Editing a minibinder against a bacterial oxidase-domain protein

The target is a bacterial pyridoxamine 5'-phosphate oxidase N-terminal domain-containing protein.

Target sequence: MHRDETRDAAPERKHADEQNEARMLPPELVSALDGEHLEAHADEAFRLSTVSADGWPHGAQLSVGEVLALDAQTLLVAMWPRSNTAQNMLRDARLALTLVHDGAVLEIRAHASLIAEHQTALDLSVFRLRIERVEVHRAKYAEVLSGVTFRLHEREKVIARWREQIAMLRSHAAPV

Starting binder: MSEEELEEEVEELKEEFEEAMEDGDLNKAQKVINKIADLAPDSAELSDLADDFEFFKFMMGGQS

The two are predicted to dock like this:
């Protein structure tokens, strides 16, 4: 075996590239969460963790119909404004979104900003999540198959509702 | 409103909220829990109900 000379060639360039990649969603995940693939991900739950007032992590579940990726560093989410999740993000903008993608667990750290209120008949708030860090947890000896999954009993009706929610989120994709 | 009257109203609303969730009525459940939040915004009981509703809403797929 000969030595790997490329390892020495770009340590600082690798560091800068790793910093940029560590702040960006994988392209396939951006596509998966672009609002056009709801049926493919309808059974998946994403874990949204926020900081409660007493400092404990608080967890909630999101569906693909409540999250829209605008680009590799920006997500929009729809939230009930009186939820502990929404109130936590107003008080402390830090959050972690955890999901399974491509055989790995991703932990997405972001900061939330409230950008709209009183959306849809359910009176939802819209938060913009600015991604600060994406950690990829993968092992060579195993693959992660799934996170939390669930089954919708009225799948077509729910997906139609999610399309309306995604359209609402997309209407807040300014600025362009 | 006295503290006792407030507690009684909140308990009545809690019963309505739980019934709405049992009936699968997302809009009614949200309306009722919003009333509870207006009356008792800082109570620990509200925090538990809000988590219950957030999970209920998730399980209903955000239906209105």
């Amino acid at each position: 075996m000969h030595r790997d000379e490329t390892r020495d060639a770009a340590p600082e360039r690798k560091h800068a590239d790793e910093q940029n990649e560590a702040r960006m969603l994988p392209p396939e995940l951006v596509s998966a969460l672009d609002g056009e693939h709801l049926e493919a991900h309808a059974d998946e739950a994403f874990r949204l963790s926020t900081v409660s007032a007493d400092g404990w992590p608080h967890g909630a579940q999101l569906s693909v119909g409540e999250v829209l990726a605008l680009d590799a560093q920006t997500l929009l989410v729809a939230m009930w404004p009186r939820s502990n999740t929404a109130q936590n993000m107003l008080r402390d903008a830090r959050l972690a979104l955890t999901l399974v993608h491509d055989g790995a667990v991703l932990e997405i750290r972001a900061h939330a900003s409230l950008i709209a209120e009183h959306q849809t008949a359910l009176d939802l708030s819209v938060f913009r999540l600015r991604i600060e860090r994406v950690e990829v947890h993968r092992a060579k000896y195993a693959e992660v198959l799934s996170g939390v999954t669930f089954r919708l009993h009225e799948r077509e009706k729910v997906i139609a509702r999610w399309r309306e929610q995604i359209a609402m989120l997309r209407s807040h994709a300014a600025p362009v | 409103m006295s503290e006792e009257e407030l507690e009684e109203e909140v308990e009545e609303l809690k019963e309505e909220f739980e019934e709405a969730m049992e009936d699968g009525d997302l809009n009614k459940a949200q309306k009722v829990i919003n009333k509870i939040a207006d009356l008792a915004p800082d109570s620990a009981e509200l925090s538990d109900l809000a988590d219950d509703f957030e999970f209920f809403k998730f399980m209903m797929g955000g239906q209105s």

All structures and effects here come from computing and comparing predictions, not from measurement.

Binder Ser64, at the chain's end, rests against target Leu122. What happens when S64W puts a large aromatic ring there?

Result: The mutant is predicted to bind worse, and the model cannot place it reliably. Tryptophan may be too bulky here. The starting design remains the baseline, which changes only when a mutant beats it.

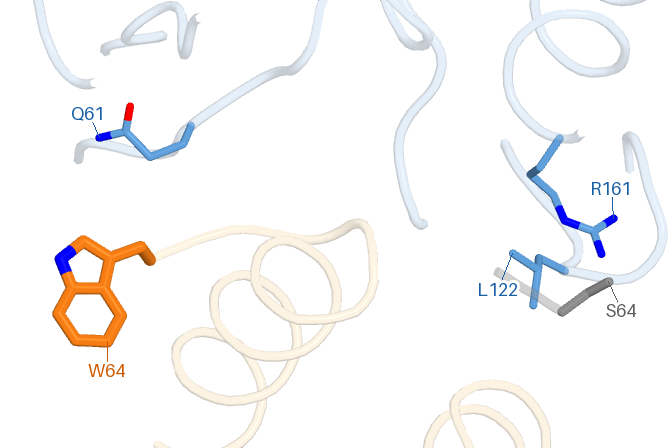
S64W overlaid on the earlier pose, with the old side chain gray, the new one orange, and target Gln61, Leu122 and Arg161 blue. The close-ups each come from a single predicted structure, whose polar contacts are dashed; the description keeps to bonds found in a majority of the models.

In binder helix 3, Phe53 lies against target Trp80, while Phe58 meets target Ala45, Gln61, Leu62, Ser63 and Phe150. How do the aliphatic replacements F53I and F58L fare?

Result: Predicted binding is reduced, and the pose is uncertain. Both replacements are hydrophobic, so ring size or shape probably matters at one or both sites.

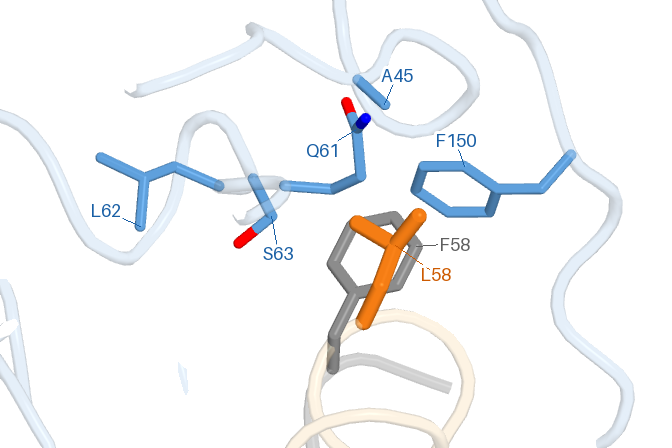
F58L among target Ala45, Gln61, Leu62, Ser63 and Phe150.

Binder Leu6 in helix 1 has no lasting target contact, whereas Ser47 in helix 3 hydrogen-bonds to target Asn84 through backbone and side chain. What do L6I and S47K do?

Result: The pair is predicted to impair binding and gives no dependable pose. Lysine may be too long to replace serine's bond, though its effect is not isolated.

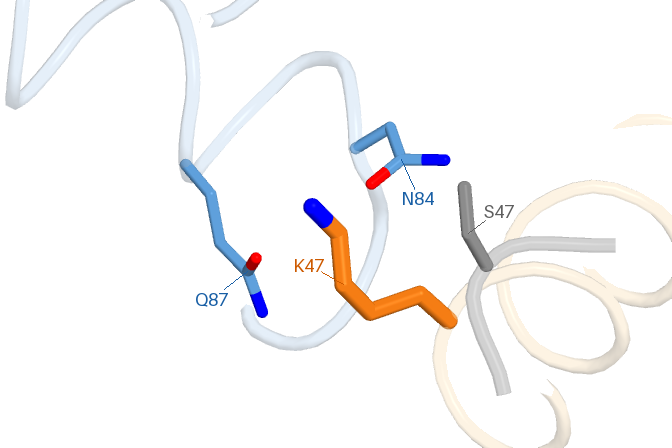
S47K near target Asn84 and Gln87.

Binder Glu54 in helix 3 hydrogen-bonds to target Thr85, and the backbone of Gly61, in the binder's tail, bonds to target Trp162. What follows from E54L and G61F?

Result: This mutant is inferior by the score, with uncertain placement. Leucine's side chain cannot hydrogen-bond and phenylalanine restricts the backbone more than glycine, so either could be responsible.

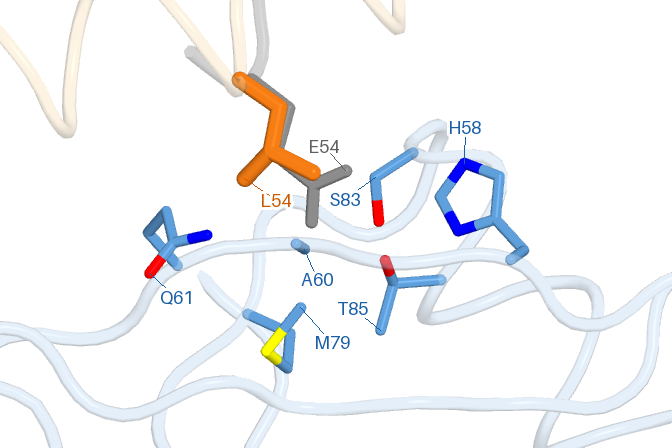
E54L overlaid on the earlier pose, near target His58, Ser83 and Thr85.

Binder Gln30 in helix 2 bonds to the backbone of target Leu122, and Lys57 in helix 3 leans on target Trp80. What comes of Q30K with K57S?

Result: Predicted binding is improved, and both edits enter the baseline. Lys30 keeps the Leu122 bond and touches target Asp123, while Ser57's backbone bonds to target Arg161. Among other shifts, binder Asn34 gains a bond to Asp123, and binder Glu54 replaces Asp51 in bonding to target His58. A positive charge beside acidic Asp123 plausibly helps, but neither edit is tested alone.

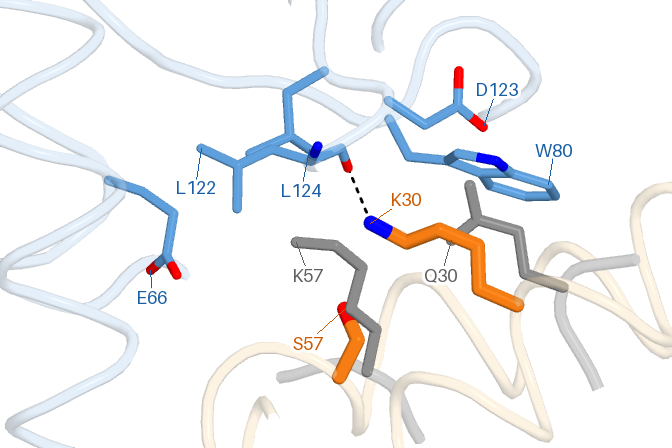
Q30K and K57S with target Trp80, Leu122 and Asp123.

Binder Asp51 bonds to target Asn84, Phe58 sits against the target patch around Phe150, and Met60's backbone bonds to target Arg161. How does helix 3 respond to D51Q, F58Q and M60Y?

Result: The mutant is predicted to bind far worse and cannot be positioned with confidence. Exchanging a well-packed ring for a polar amide is one possible cause.

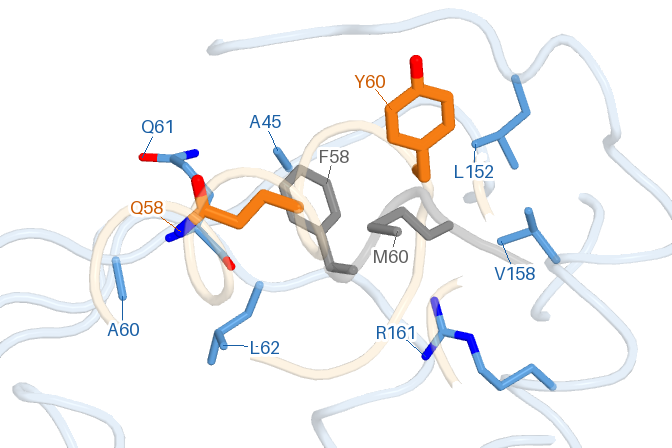
F58Q and M60Y overlaid on the earlier pose, near target Ala45, Gln61 and Arg161.

Binder Lys30 contacts target Leu122 and Asp123, Ser57 bonds through its backbone to target Arg161, and Phe58 covers the target's Phe150 patch. What if K30Q, S57F and F58L come together?

Result: Predicted binding is greatly reduced, leaving no reliable pose. The lost charge, added bulk at 57 and missing ring at 58 could each contribute.

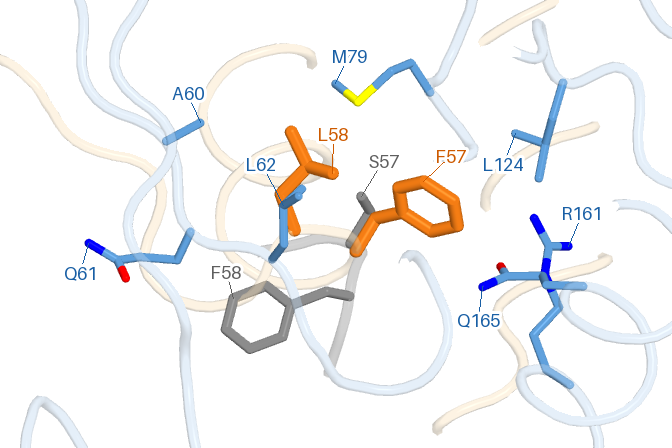
F58L and S57F near target Gln61, Leu62 and Arg161.

Late in binder helix 3, Met59 touches target Phe150 and Leu152, and Met60's backbone bonds to target Arg161. What is the effect of M59D and M60D?

Result: The mutant is far inferior by the score, and its placement is unresolved. Aspartate probably suits those hydrophobic neighbors poorly, and it may also weaken the helix.

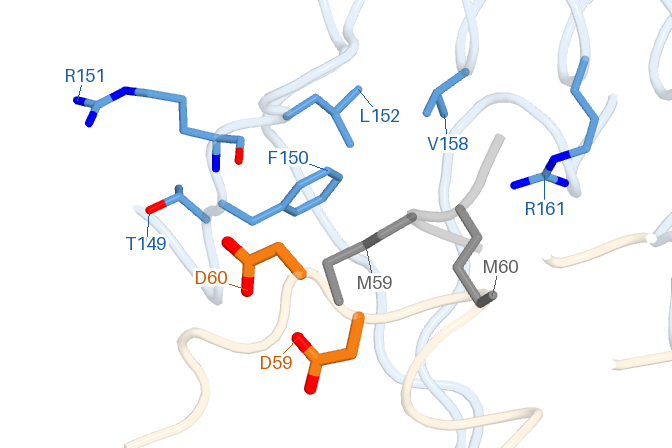
M59D and M60D overlaid on the earlier pose, near target Phe150, Leu152 and Arg161.

Binder Lys30 meets target Leu122 and Asp123, Met60 bonds to target Arg161, and the tail's Gln63 grazes target Lys157. Where do K30M, M60Q and Q63A lead?

Result: They are predicted to impair binding severely, with no trustworthy pose. Methionine has roughly lysine's reach without its charged, hydrogen-bonding tip, which may explain part of the loss.

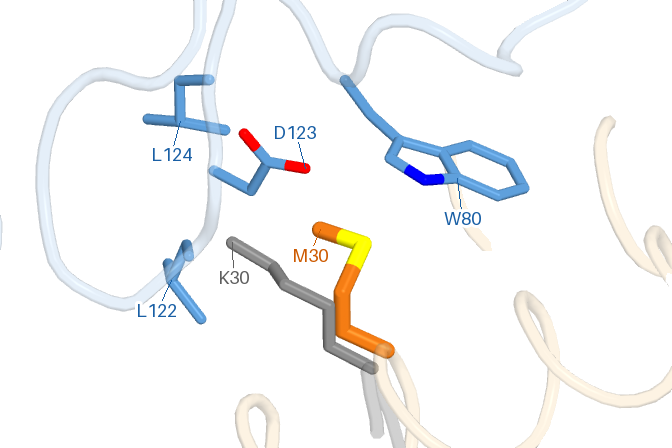
K30M beside target Trp80, Leu122 and Asp123.

Binder Lys14 in helix 1 makes no regular target contact, and Ala37 in helix 2 touches target Arg82. What do the hydrophobic edits K14I and A37L bring?

Result: This mutant is predicted to bind better and becomes the baseline. Leu37 lies against target Trp80 and Arg82 and bonds to Arg82 through its backbone. Binder Asp51 takes back the bond to target His58 from Glu54. Fuller packing at 37 is a plausible reason, although Ile14, still without a steady contact, could act indirectly.

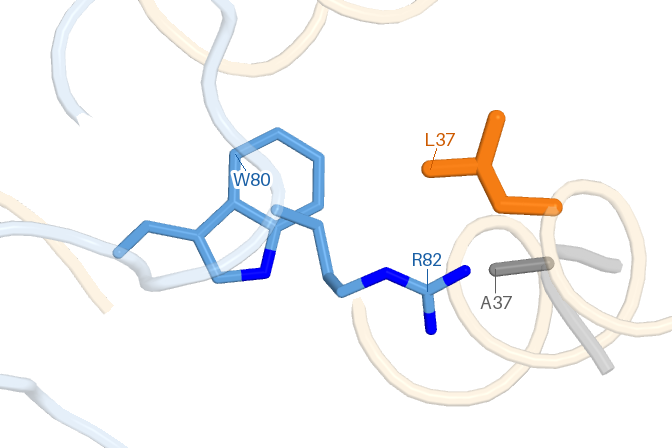
A37L with target Trp80 and Arg82.

Binder Asn34 in helix 2 hydrogen-bonds to target Trp80 and Asp123, while Ser64 brushes target Leu122, Asp123 and Leu124. How do N34Y and S64D compare?

Result: Predicted binding is sharply reduced, and no clear pose emerges. Tyrosine may not fit asparagine's small polar site, and the new aspartate may repel target Asp123.

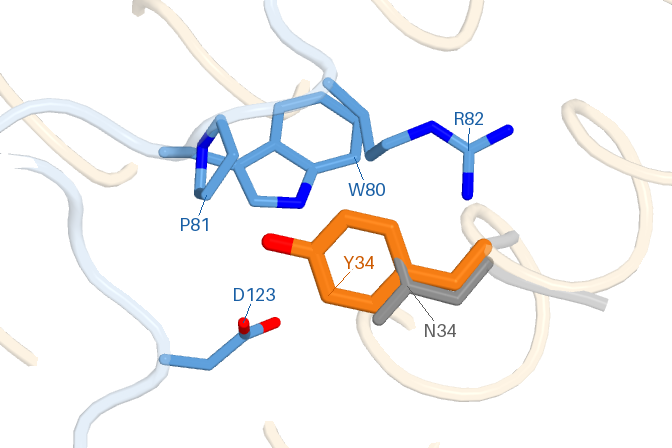
N34Y overlaid on the earlier pose, near target Trp80, Arg82 and Asp123.

Binder Lys30, Ile33 and Ala50 gather around target Trp80, with Lys30 now also forming a salt bridge to target Asp123. What happens with K30Q, I33F and A50Y?

Result: The mutant is predicted to bind much worse and lacks a dependable placement. The new rings may crowd Trp80, and glutamine cannot keep the salt bridge.

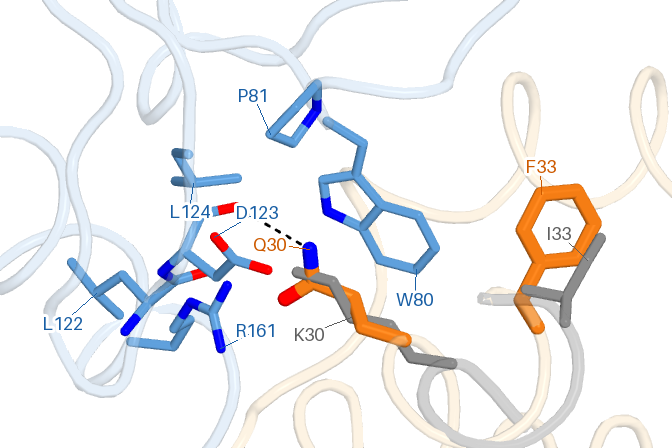
K30Q and I33F near target Trp80, Leu122 and Asp123.

Binder Lys30 lies along target Trp80 while pairing with Asp123, and Met60's backbone bonds to target Arg161. What about aromatics at both sites, K30F and M60Y?

Result: This pair is far inferior by the score, with an uncertain pose. Every mutant that removes Lys30 fares badly, suggesting that its charge matters, although each carries other edits.

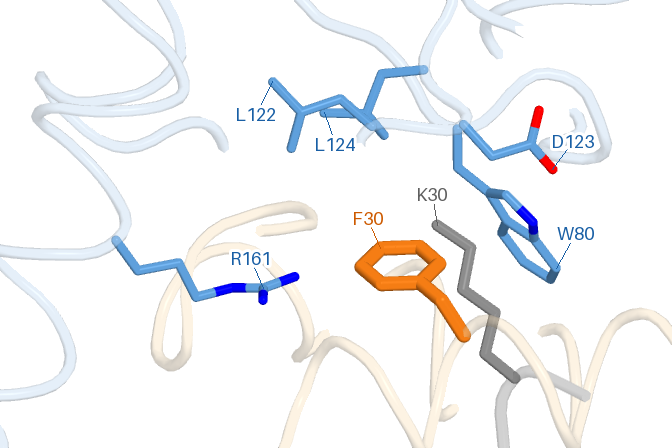
K30F near target Trp80, Asp123 and Arg161.

Binder Leu37 contacts target Trp80 and Arg82. What does shortening it with L37V do?

Result: Predicted binding is essentially unchanged, so leucine stays. Val37 touches only Arg82, and binder Asn34 gains a backbone bond to that residue. Reaching Trp80 from here appears dispensable.

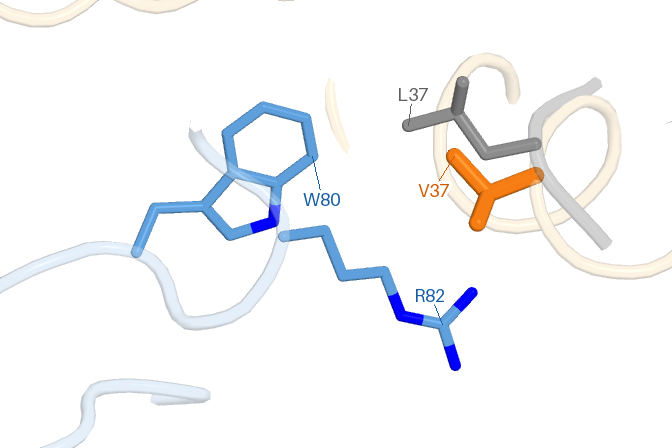
L37V beside target Trp80 and Arg82.

Binder Leu46 and Asp48 in helix 3 have no steady target partners, while Gln63 touches target Glu66 and bonds to it through the backbone. How do L46M, D48R and Q63H fare?

Result: The mutant is superior by the score, and all three edits join the baseline. His63 contacts target Glu66 and Leu124, and its backbone bonds to target Gln165. Met46 and Arg48 gain no lasting contacts, but that does not establish histidine as the cause.

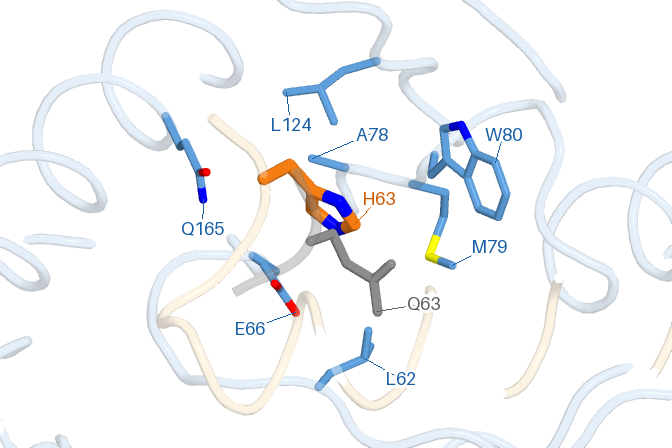
Q63H among target Glu66, Leu124 and Gln165.

Neither Glu45 nor Arg48 in binder helix 3 consistently touches the target. What follows from E45D and R48D?

Result: The mutant is predicted to bind worse. Neither aspartate engages the target, so contacts do not explain the loss.

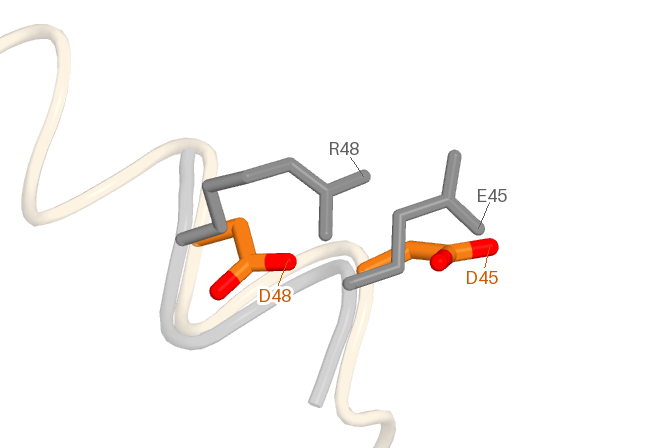
E45D and R48D, with no target residue close enough to draw.

Binder Leu37 meets target Trp80 and Arg82, and His63 meets target Glu66, Leu124 and Gln165. What if L37A and H63Q restore the original residues?

Result: Predicted binding is reduced. Ala37 touches only Arg82, and Gln63 only Glu66. Since valine can stand in for leucine, alanine may simply be too small, though position 63 could share responsibility.

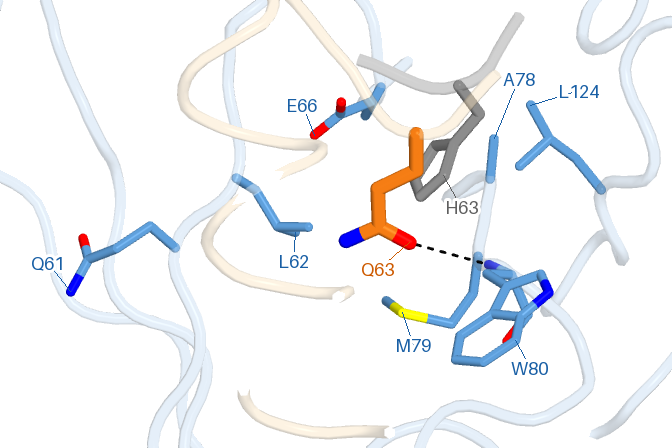
H63Q near target Glu66, Trp80 and Leu124.

Binder Asp38 in helix 2 forms a salt bridge with target Arg82, and Phe58 occupies the target patch that includes Leu62 and Phe150. What do D38N and F58Y change?

Result: Predicted binding is about the same, and the baseline stands. Asn38 hydrogen-bonds to Arg82. Tyr58 keeps the patch except Leu62, and its backbone bonds to target Arg161 and Trp162. A neutral partner for Arg82 and a different ring seem tolerable, at least together.

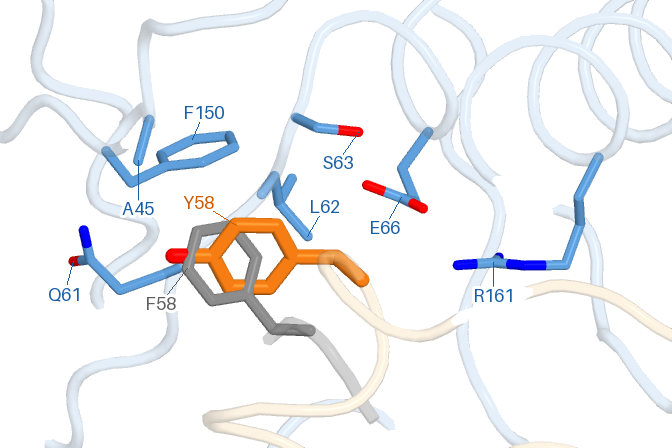
F58Y among target Ala45, Gln61, Leu62, Ser63 and Phe150.

Binder His63 rests on target Glu66 and Leu124, with a backbone bond to target Gln165. What happens when H63G removes its side chain?

Result: The edit is predicted to improve binding and is kept. Gly63 only skims Glu66 and Gln165, while binder Ser64 gains a bond to target Gln61's backbone and binder Glu54 meets target Ser83. The gain comes despite binder Met60 and Gly61 losing backbone bonds and Lys30 nearing the like-charged target Arg161. Glycine may let the tail settle more comfortably.

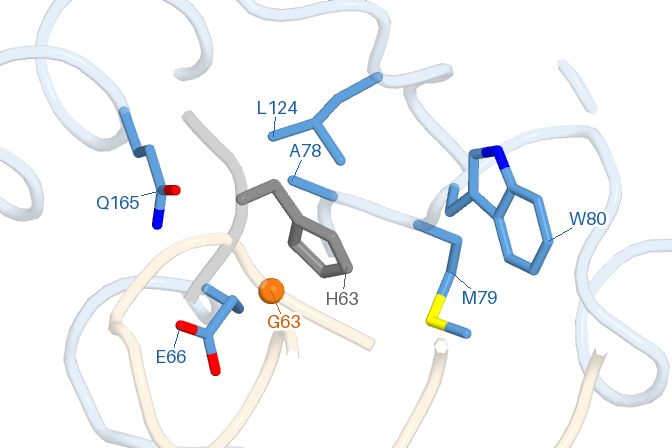
H63G near target Glu66, Leu124 and Gln165.

This last mutant is the best overall, carrying K14I, Q30K, A37L, L46M, D48R, K57S and Q63G. It is predicted to bind far better than the start, with a confidently modelled interface.

Final binder: MSEEELEEEVEELIEEFEEAMEDGDLNKAKKVINKILDLAPDSAEMSRLADDFEFFSFMMGGGS

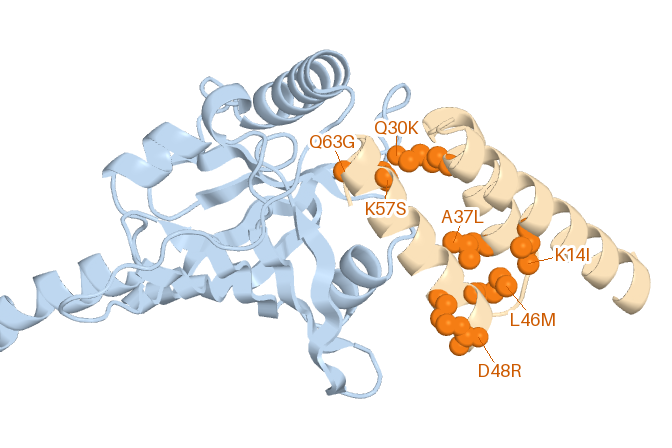
The final complex, with the target pale blue, the binder pale orange and side chains that differ from the start as orange spheres.

The predictions favor a binder that surrounds target Trp80 with hydrophobic Ile33, Ala50 and Phe53, places leucine or valine at 37 against target Arg82, and offers an aromatic ring at 58 to the target's Phe150 patch. Around these, they favor polar partners: binder Lys30 and Asn34 for target Asp123, aspartate or perhaps asparagine at 38 for target Arg82, and binder Ser47, Asp51 and Glu54 for target Asn84, His58 and Thr85. In the binder's tail, glycine is preferred to histidine at 63.

The warnings are less certain, since most rest on combined edits. On the binder, the predictions favor avoiding bulky rings at 33, 34, 50, 57, 60, 61 and 64, acids at 59 and 60, and the loss of either the charge at 30 or the rings at 53 and 58.